Q: What is the target, and where does the antibody sit?

A: It is a putative Se/S carrier protein-like domain-containing protein from Bacillota. The site spans a helix and neighboring strands and loops.

Q: Here is the target sequence: MTTCAVFRSRSQALSFASRLSASGVRVSVVPAPKEAGIGCGLCVKFSSRDYSKARTILSMYGYDSFRGFFG

And the starting antibody Fv, numbered sequentially along each chain: VH: EVQLQQSGAELVRPGALVKLSCKASGFTSTHQVTHWVKQRPEQGLELIGWIFTYFDVIIYDPKFQDKASITADTSSNTAYLQLSSLTSEDTAVYYCARDENFTKLYWGQGTTLTVSS VL: DIKMTQSPSSMSASLGESVTITCKASRDINNELSWYQQKPWKSPKTLIYYASNLDDGVPSRFSGSGSGQDYSLTISSLESDDTATYYCLQDFTDYDTFGSGTKLELK

Backbone model:
């Protein structure tokens, strides 16, 4: 199972992906899925088992372009 | 100290394929986005696309989706732009530009491509 | 996709004057806008990043301002070396968009 964290900002998506990867999570970055309804943006994909790590990083830093988890 | 060295000028025939290179040195982070930018004679700057090799992410401007292929070799710290099915519309200067930690861009010197029959 | 509207397309000004170049984004770009100077036959040179941060070695007579959708580059006390074309760039979303450029000539 994979989860997709969606961002409108490129720099925020790549920064979040880098921080999540540094915590030991395997990540990939793809264009945001159409189901997210944002038109353009990036999705940071990771295993759903690492959801708590992802939420911790989101709470520690200002990600005002974050639009939600999908998948 | 930070440098982007681009490959030399190219003169090619229509229908050909060309691969341009951009070698980076002096960057201290592994988190860089490398951009390829086109500028036709006396025209403005247009993004072709960008690559972030840390996650193997490549994004193209839609108008270049079927024209350009961006790759990178992390061992040599070199990014590449391949252009296919060349026409006179591809005659331009091509720049690489690279950030460090998602901040400001550093620019290469540009590579002139001339497509001539 | 974010459209950048840069104005004016060209301008003339005298030494010592101040000029302002504007870029309007079609959506809020959260200050992820930069300004570049390009002289003939040269690569672009970074002036301003993140809307208002002056790059190293750029004279303080260059300044950037704005937020949301509306951004400006101001050049005060113009010098002959400022003859160039100026571009804005947004890199907020998945792919970058340049303004169309402003050609500045000194009288």

What kind of evidence is there?

A: Every structure and outcome is computed, and none is confirmed by experiment.

Q: The first round combines heavy-chain F52N with light-chain R27K and F92L. What happens?

A: Heavy-chain F52 touches target L14. Light-chain R27 lies near the like-charged target R8, while F92 rests on target R8 and S9 and hydrogen-bonds to R10, backbone to backbone. The combination is predicted to be harmful. No reliable complex emerges, so blaming lost aromatic packing is only a guess.

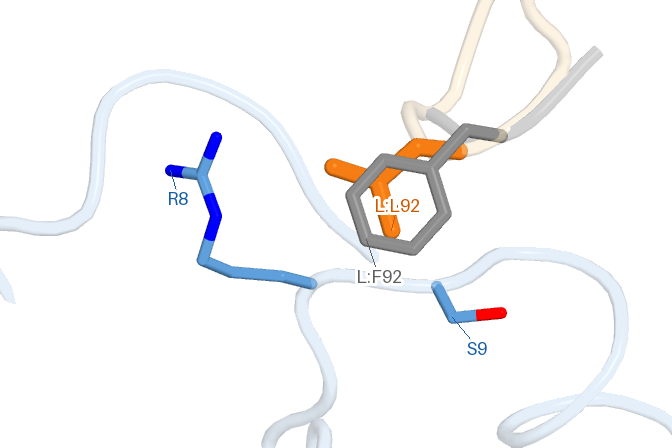
Light-chain F92L beside target R8 and S9, with the old side chain gray, the new orange and target residues blue. Each close-up shows one of several predicted models, with close polar atoms joined by dashes; the text counts only contacts that most of the models share.

Q: What about light-chain D94A?

A: This CDR-L3 aspartate lies against target C40. The substitution is expected to enhance affinity greatly. A94 forms a backbone hydrogen bond with target C40 and touches L42, while light-chain R27 and D28 gain hydrogen bonds to the target, although others disappear. A small, uncharged residue probably fits this partly hydrophobic spot better. This becomes the parent.

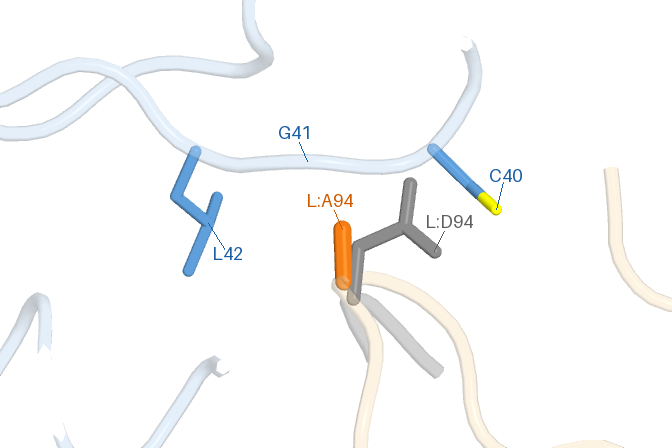
Light-chain D94A with target C40, G41 and L42.

Q: And heavy-chain F52L with light-chain F92I and A94L?

A: The originals touch target L14, R8 to R10, and C40 and L42, respectively. This is a predicted loss. Heavy-chain L52 still reaches L14, but light-chain I92 drops R8 and L94 loses the backbone bond to C40. Heavy-chain W50 and I59 also lose target L42, perhaps crowded out by the larger residue at light-chain 94.

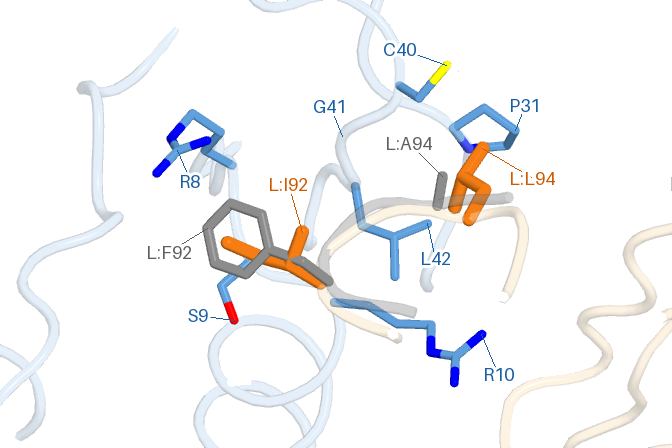
Light-chain A94L and F92I with target R8 to R10, C40 and L42.

Q: How do light-chain F92D, A94P and D96A fare?

A: F92 covers target R8 and S9, A94 bonds to C40, and D96 forms a salt bridge with R10. The variant is expected to be a much weaker binder. All those interactions vanish: aspartate offers no ring, proline no backbone NH, and alanine no charge. Any of these could contribute.

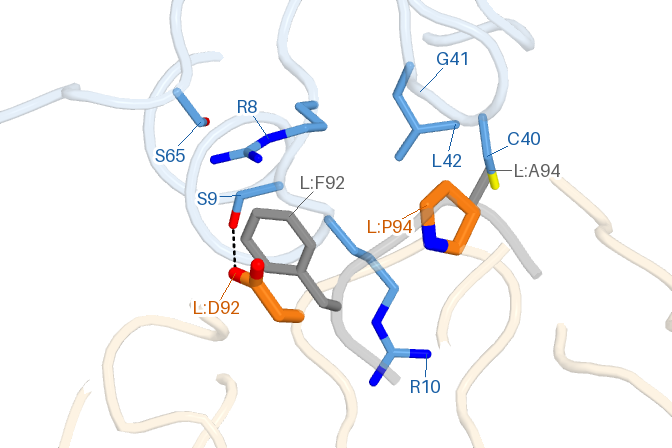
Light-chain A94P and F92D with target R8 to R10 and C40 to L42.

Q: What of heavy-chain H31N and K104A with light-chain L33F?

A: Only H31 has steady contact, hydrogen-bonding to target S18. The set is expected to reduce affinity. N31 merely grazes S18, and light-chain D28 loses its bond to target R8. The other two positions stay off the target but might affect loop shape.

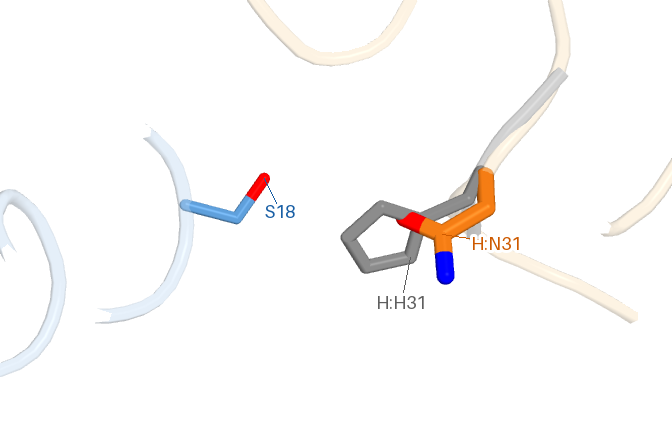
Heavy-chain H31N near target S18.

Q: Suppose heavy-chain H35D and F52L accompany light-chain D96Q?

A: Heavy-chain H35 brushes target R10 and F52 touches L14; light-chain D96 pairs with R10's charge. A loss is predicted. The salt bridge passes to heavy-chain D35, with light-chain Q96 just resting against R10. Heavy-chain L52 keeps L14, but W50 loses it. Relocating the charge may not make up for looser packing.

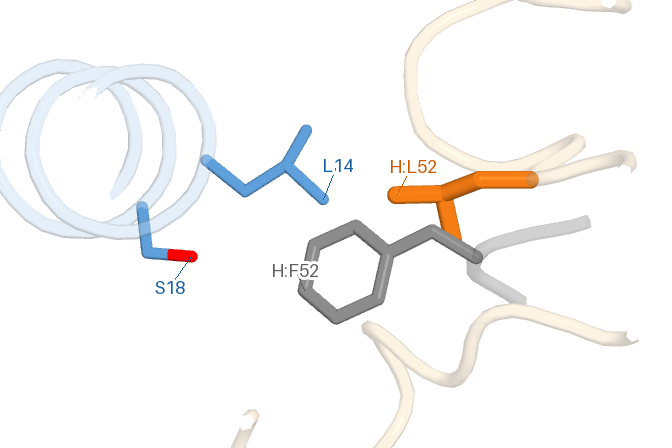
Heavy-chain F52L with target L14 and S18.

Q: Next, heavy-chain W50D with light-chain F92Q and T93L?

A: Heavy-chain W50 spans target R10, L14 and L42. Light-chain F92 covers target R8 and S9, and T93 contacts R10 and C40. Together the substitutions are predicted to be very harmful. The antibody finds no dependable placement, plausibly because two central aromatic residues turn polar.

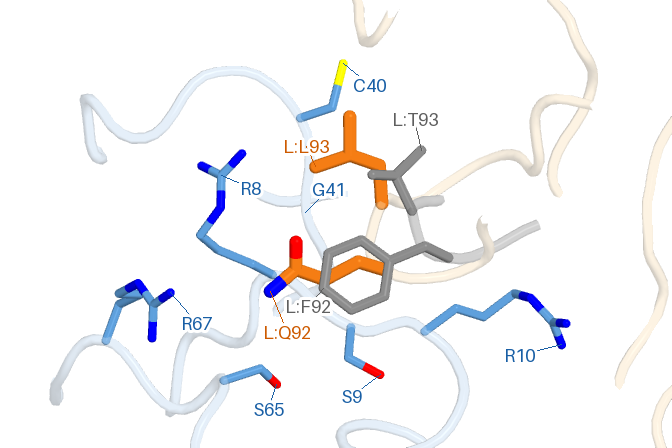
Light-chain F92Q and T93L with target R8 to R10 and C40.

Q: What follows from light-chain D28E, D91E and T93R?

A: D28 hydrogen-bonds through its backbone to target R8, D91 skims R10, and T93 touches R10 and C40. The result is a large predicted loss. E28 loses contact and E91 remains marginal. R93 bonds to the target's I38 backbone but sits close to R8, where charge repulsion may outweigh that addition.

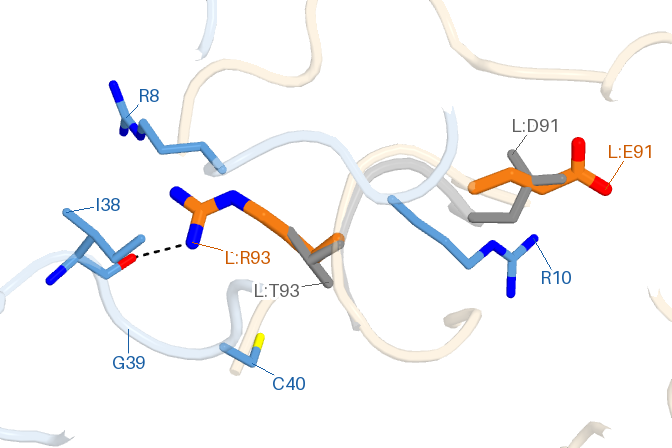
Light-chain T93R and D91E with target R8, R10, I38 and C40.

Q: And heavy-chain F52W with light-chain D28N and F92W?

A: Heavy-chain F52 meets target L14, while light-chain D28 and F92 both engage target R8. Affinity is expected to fall sharply. The modelled arrangement is too uncertain to assign contacts, though the tryptophans may be too bulky.

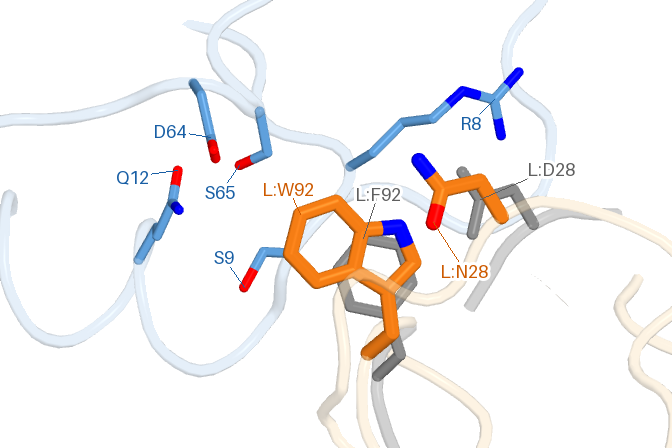
Light-chain F92W and D28N near target R8, S9, D64 and S65.

Q: How about heavy-chain V57T with light-chain R27M and F92W?

A: Heavy-chain V57 touches target V29. Light-chain R27 bonds to the target's I38 backbone, and F92 covers R8 and S9. A much weaker binder is expected. Heavy-chain T57 adds a hydrogen bond to V29 and light-chain W92 reaches target S65, but the bonds from light-chain 27 and 28 disappear. Weaker anchoring of CDR-L1 may be responsible.

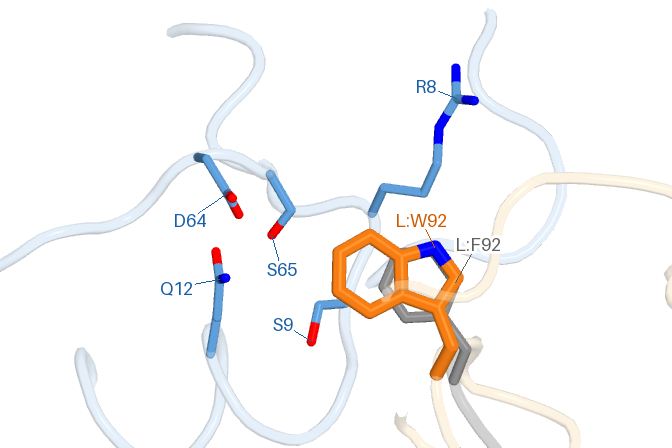
Light-chain F92W with target R8, S9 and S65.

Q: What does light-chain D91S do alone?

A: D91 has only marginal contact with target R10. The substitution is predicted to be harmful. Serine is just as marginal, and heavy-chain H35 regains a hydrogen bond to R10. The contacts do not explain the loss; nearby negative charge may matter in this parent.

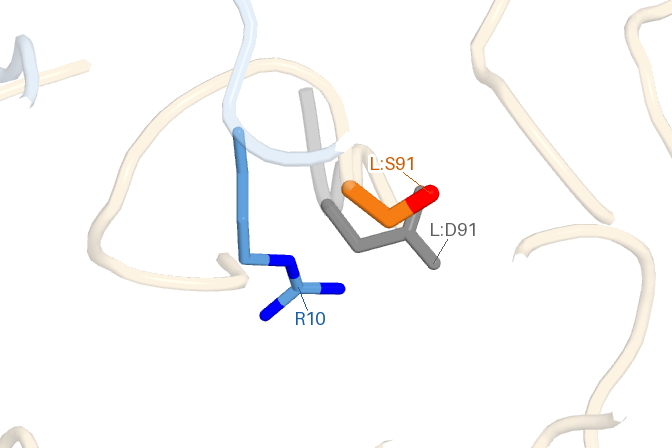
Light-chain D91S near target R10.

Q: What about heavy-chain F52N, F55I and F102I?

A: F52 touches target L14, F55 covers A17, S18, S21 and V27, and F102 meets S11 and L14. This round is expected to reduce affinity greatly. No trustworthy complex forms in the prediction, perhaps because so much packing along the target helix changes at once.

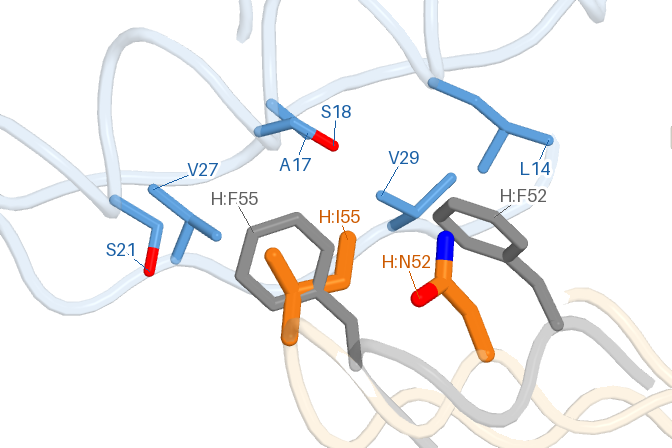
Heavy-chain F55I and F52N with target L14, A17, S18, S21 and V27.

Q: And light-chain F92Y by itself?

A: F92 rests on target R8 and S9, with its backbone bonded to R10. The substitution is predicted to be harmless, leaving things about level. Tyrosine keeps the same contacts, suggesting its hydroxyl adds little. The parent stays.

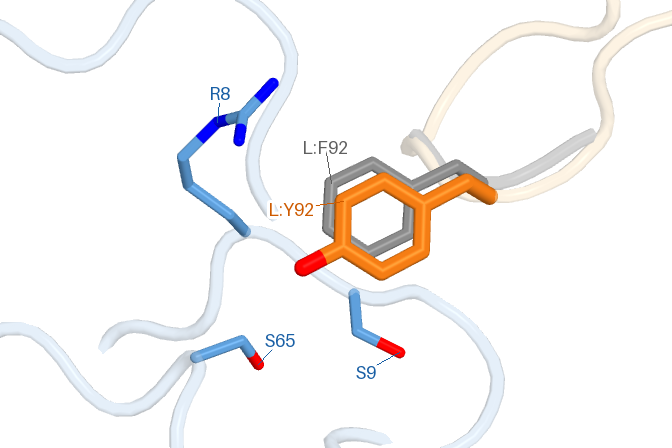
Light-chain F92Y with target R8, S9 and S65.

Q: What happens with heavy-chain F55L and F102D plus light-chain D91S?

A: Heavy-chain F55 covers the target's helix and V27, and F102 touches target S11 and L14. Light-chain D91 skims target R10. The trio is predicted to be helpful. Heavy-chain L55 keeps A17 and V27, D102 only grazes S11, and light-chain S91 gains a backbone hydrogen bond to R10. Heavy-chain H31 and light-chain D28 lose their bonds, so the contacts hardly explain the gain. Since D91S alone is a predicted loss, context seems to matter. All three substitutions enter the parent.

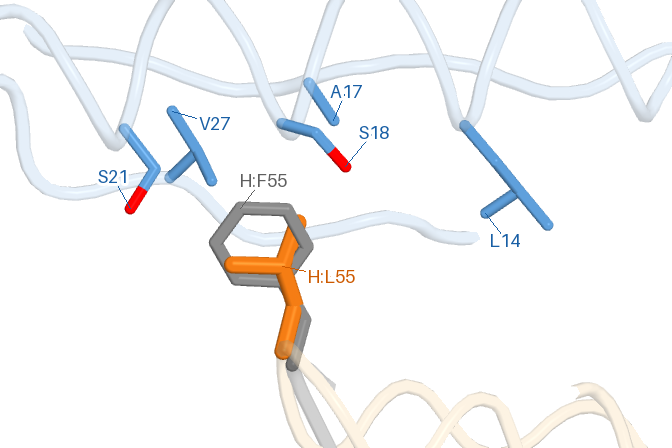
Heavy-chain F55L with target L14, A17, S18, S21 and V27.

Q: And heavy-chain V33I with light-chain F92Y and T93S?

A: Heavy-chain V33 scarcely reaches target L14. Light-chain F92 now contacts target S9 and R10, and T93 touches C40. The variant is expected to be a stronger binder. Heavy-chain I33 lies against R10 and L14, light-chain Y92 recovers R8, and S93 keeps C40, which light-chain I2 also reaches. Isoleucine's extra carbon may fill a gap, but no substitution is isolated in this parent. All are kept.

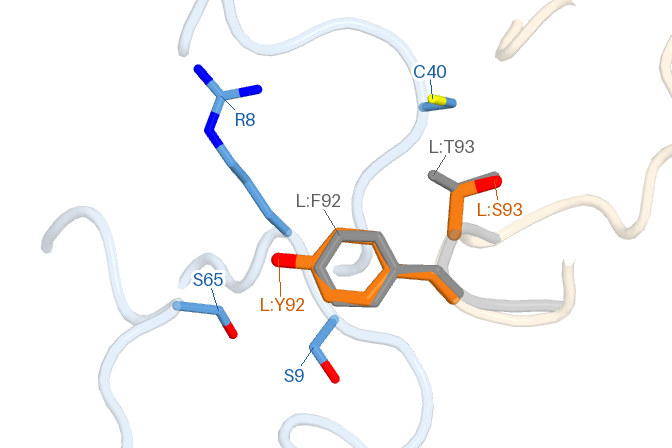
Light-chain F92Y and T93S with target R8, S9 and C40.

Q: Which design is best overall?

A: That last one, a large predicted gain over the start. It carries heavy-chain V33I, F55L and F102D with light-chain D91S, F92Y, T93S and D94A.

Its sequence is: VH: EVQLQQSGAELVRPGALVKLSCKASGFTSTHQITHWVKQRPEQGLELIGWIFTYLDVIIYDPKFQDKASITADTSSNTAYLQLSSLTSEDTAVYYCARDENDTKLYWGQGTTLTVSS VL: DIKMTQSPSSMSASLGESVTITCKASRDINNELSWYQQKPWKSPKTLIYYASNLDDGVPSRFSGSGSGQDYSLTISSLESDDTATYYCLQSYSAYDTFGSGTKLELK

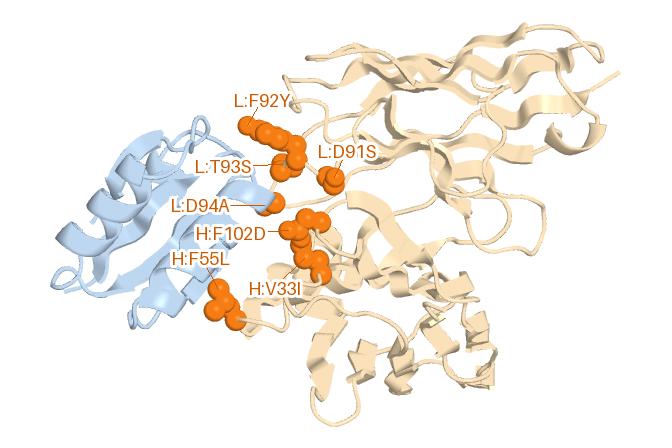
The final complex, with the target pale blue, the antibody pale orange and substituted side chains as orange spheres.

Q: What does this target want from a binder?

A: The predictions favor surrounding target R10, with a salt bridge from light-chain D96, backbone bonds from light-chain 91 and 92, and packing from heavy-chain I33 and W50. Light-chain 92 suits phenylalanine or tyrosine against target R8 and S9. Near target C40, small residues are favored at light-chain 93 and 94, with A94 the clearest single gain, while light-chain R27 holds the target's I38 backbone.

Hydrophobic heavy-chain residues carry the rest: I33, W50 and F52 on target L14, L55 on A17 and V27, V57 on V29, and I59 on P31 and L42.

The predictions disfavor replacing heavy-chain W50 or F52 or light-chain D96, and putting tryptophan or a nonaromatic residue at light-chain 92, arginine at 93, or aspartate, leucine or proline at 94. Apart from the aspartate, these warnings come from combined substitutions, so individual blame remains uncertain.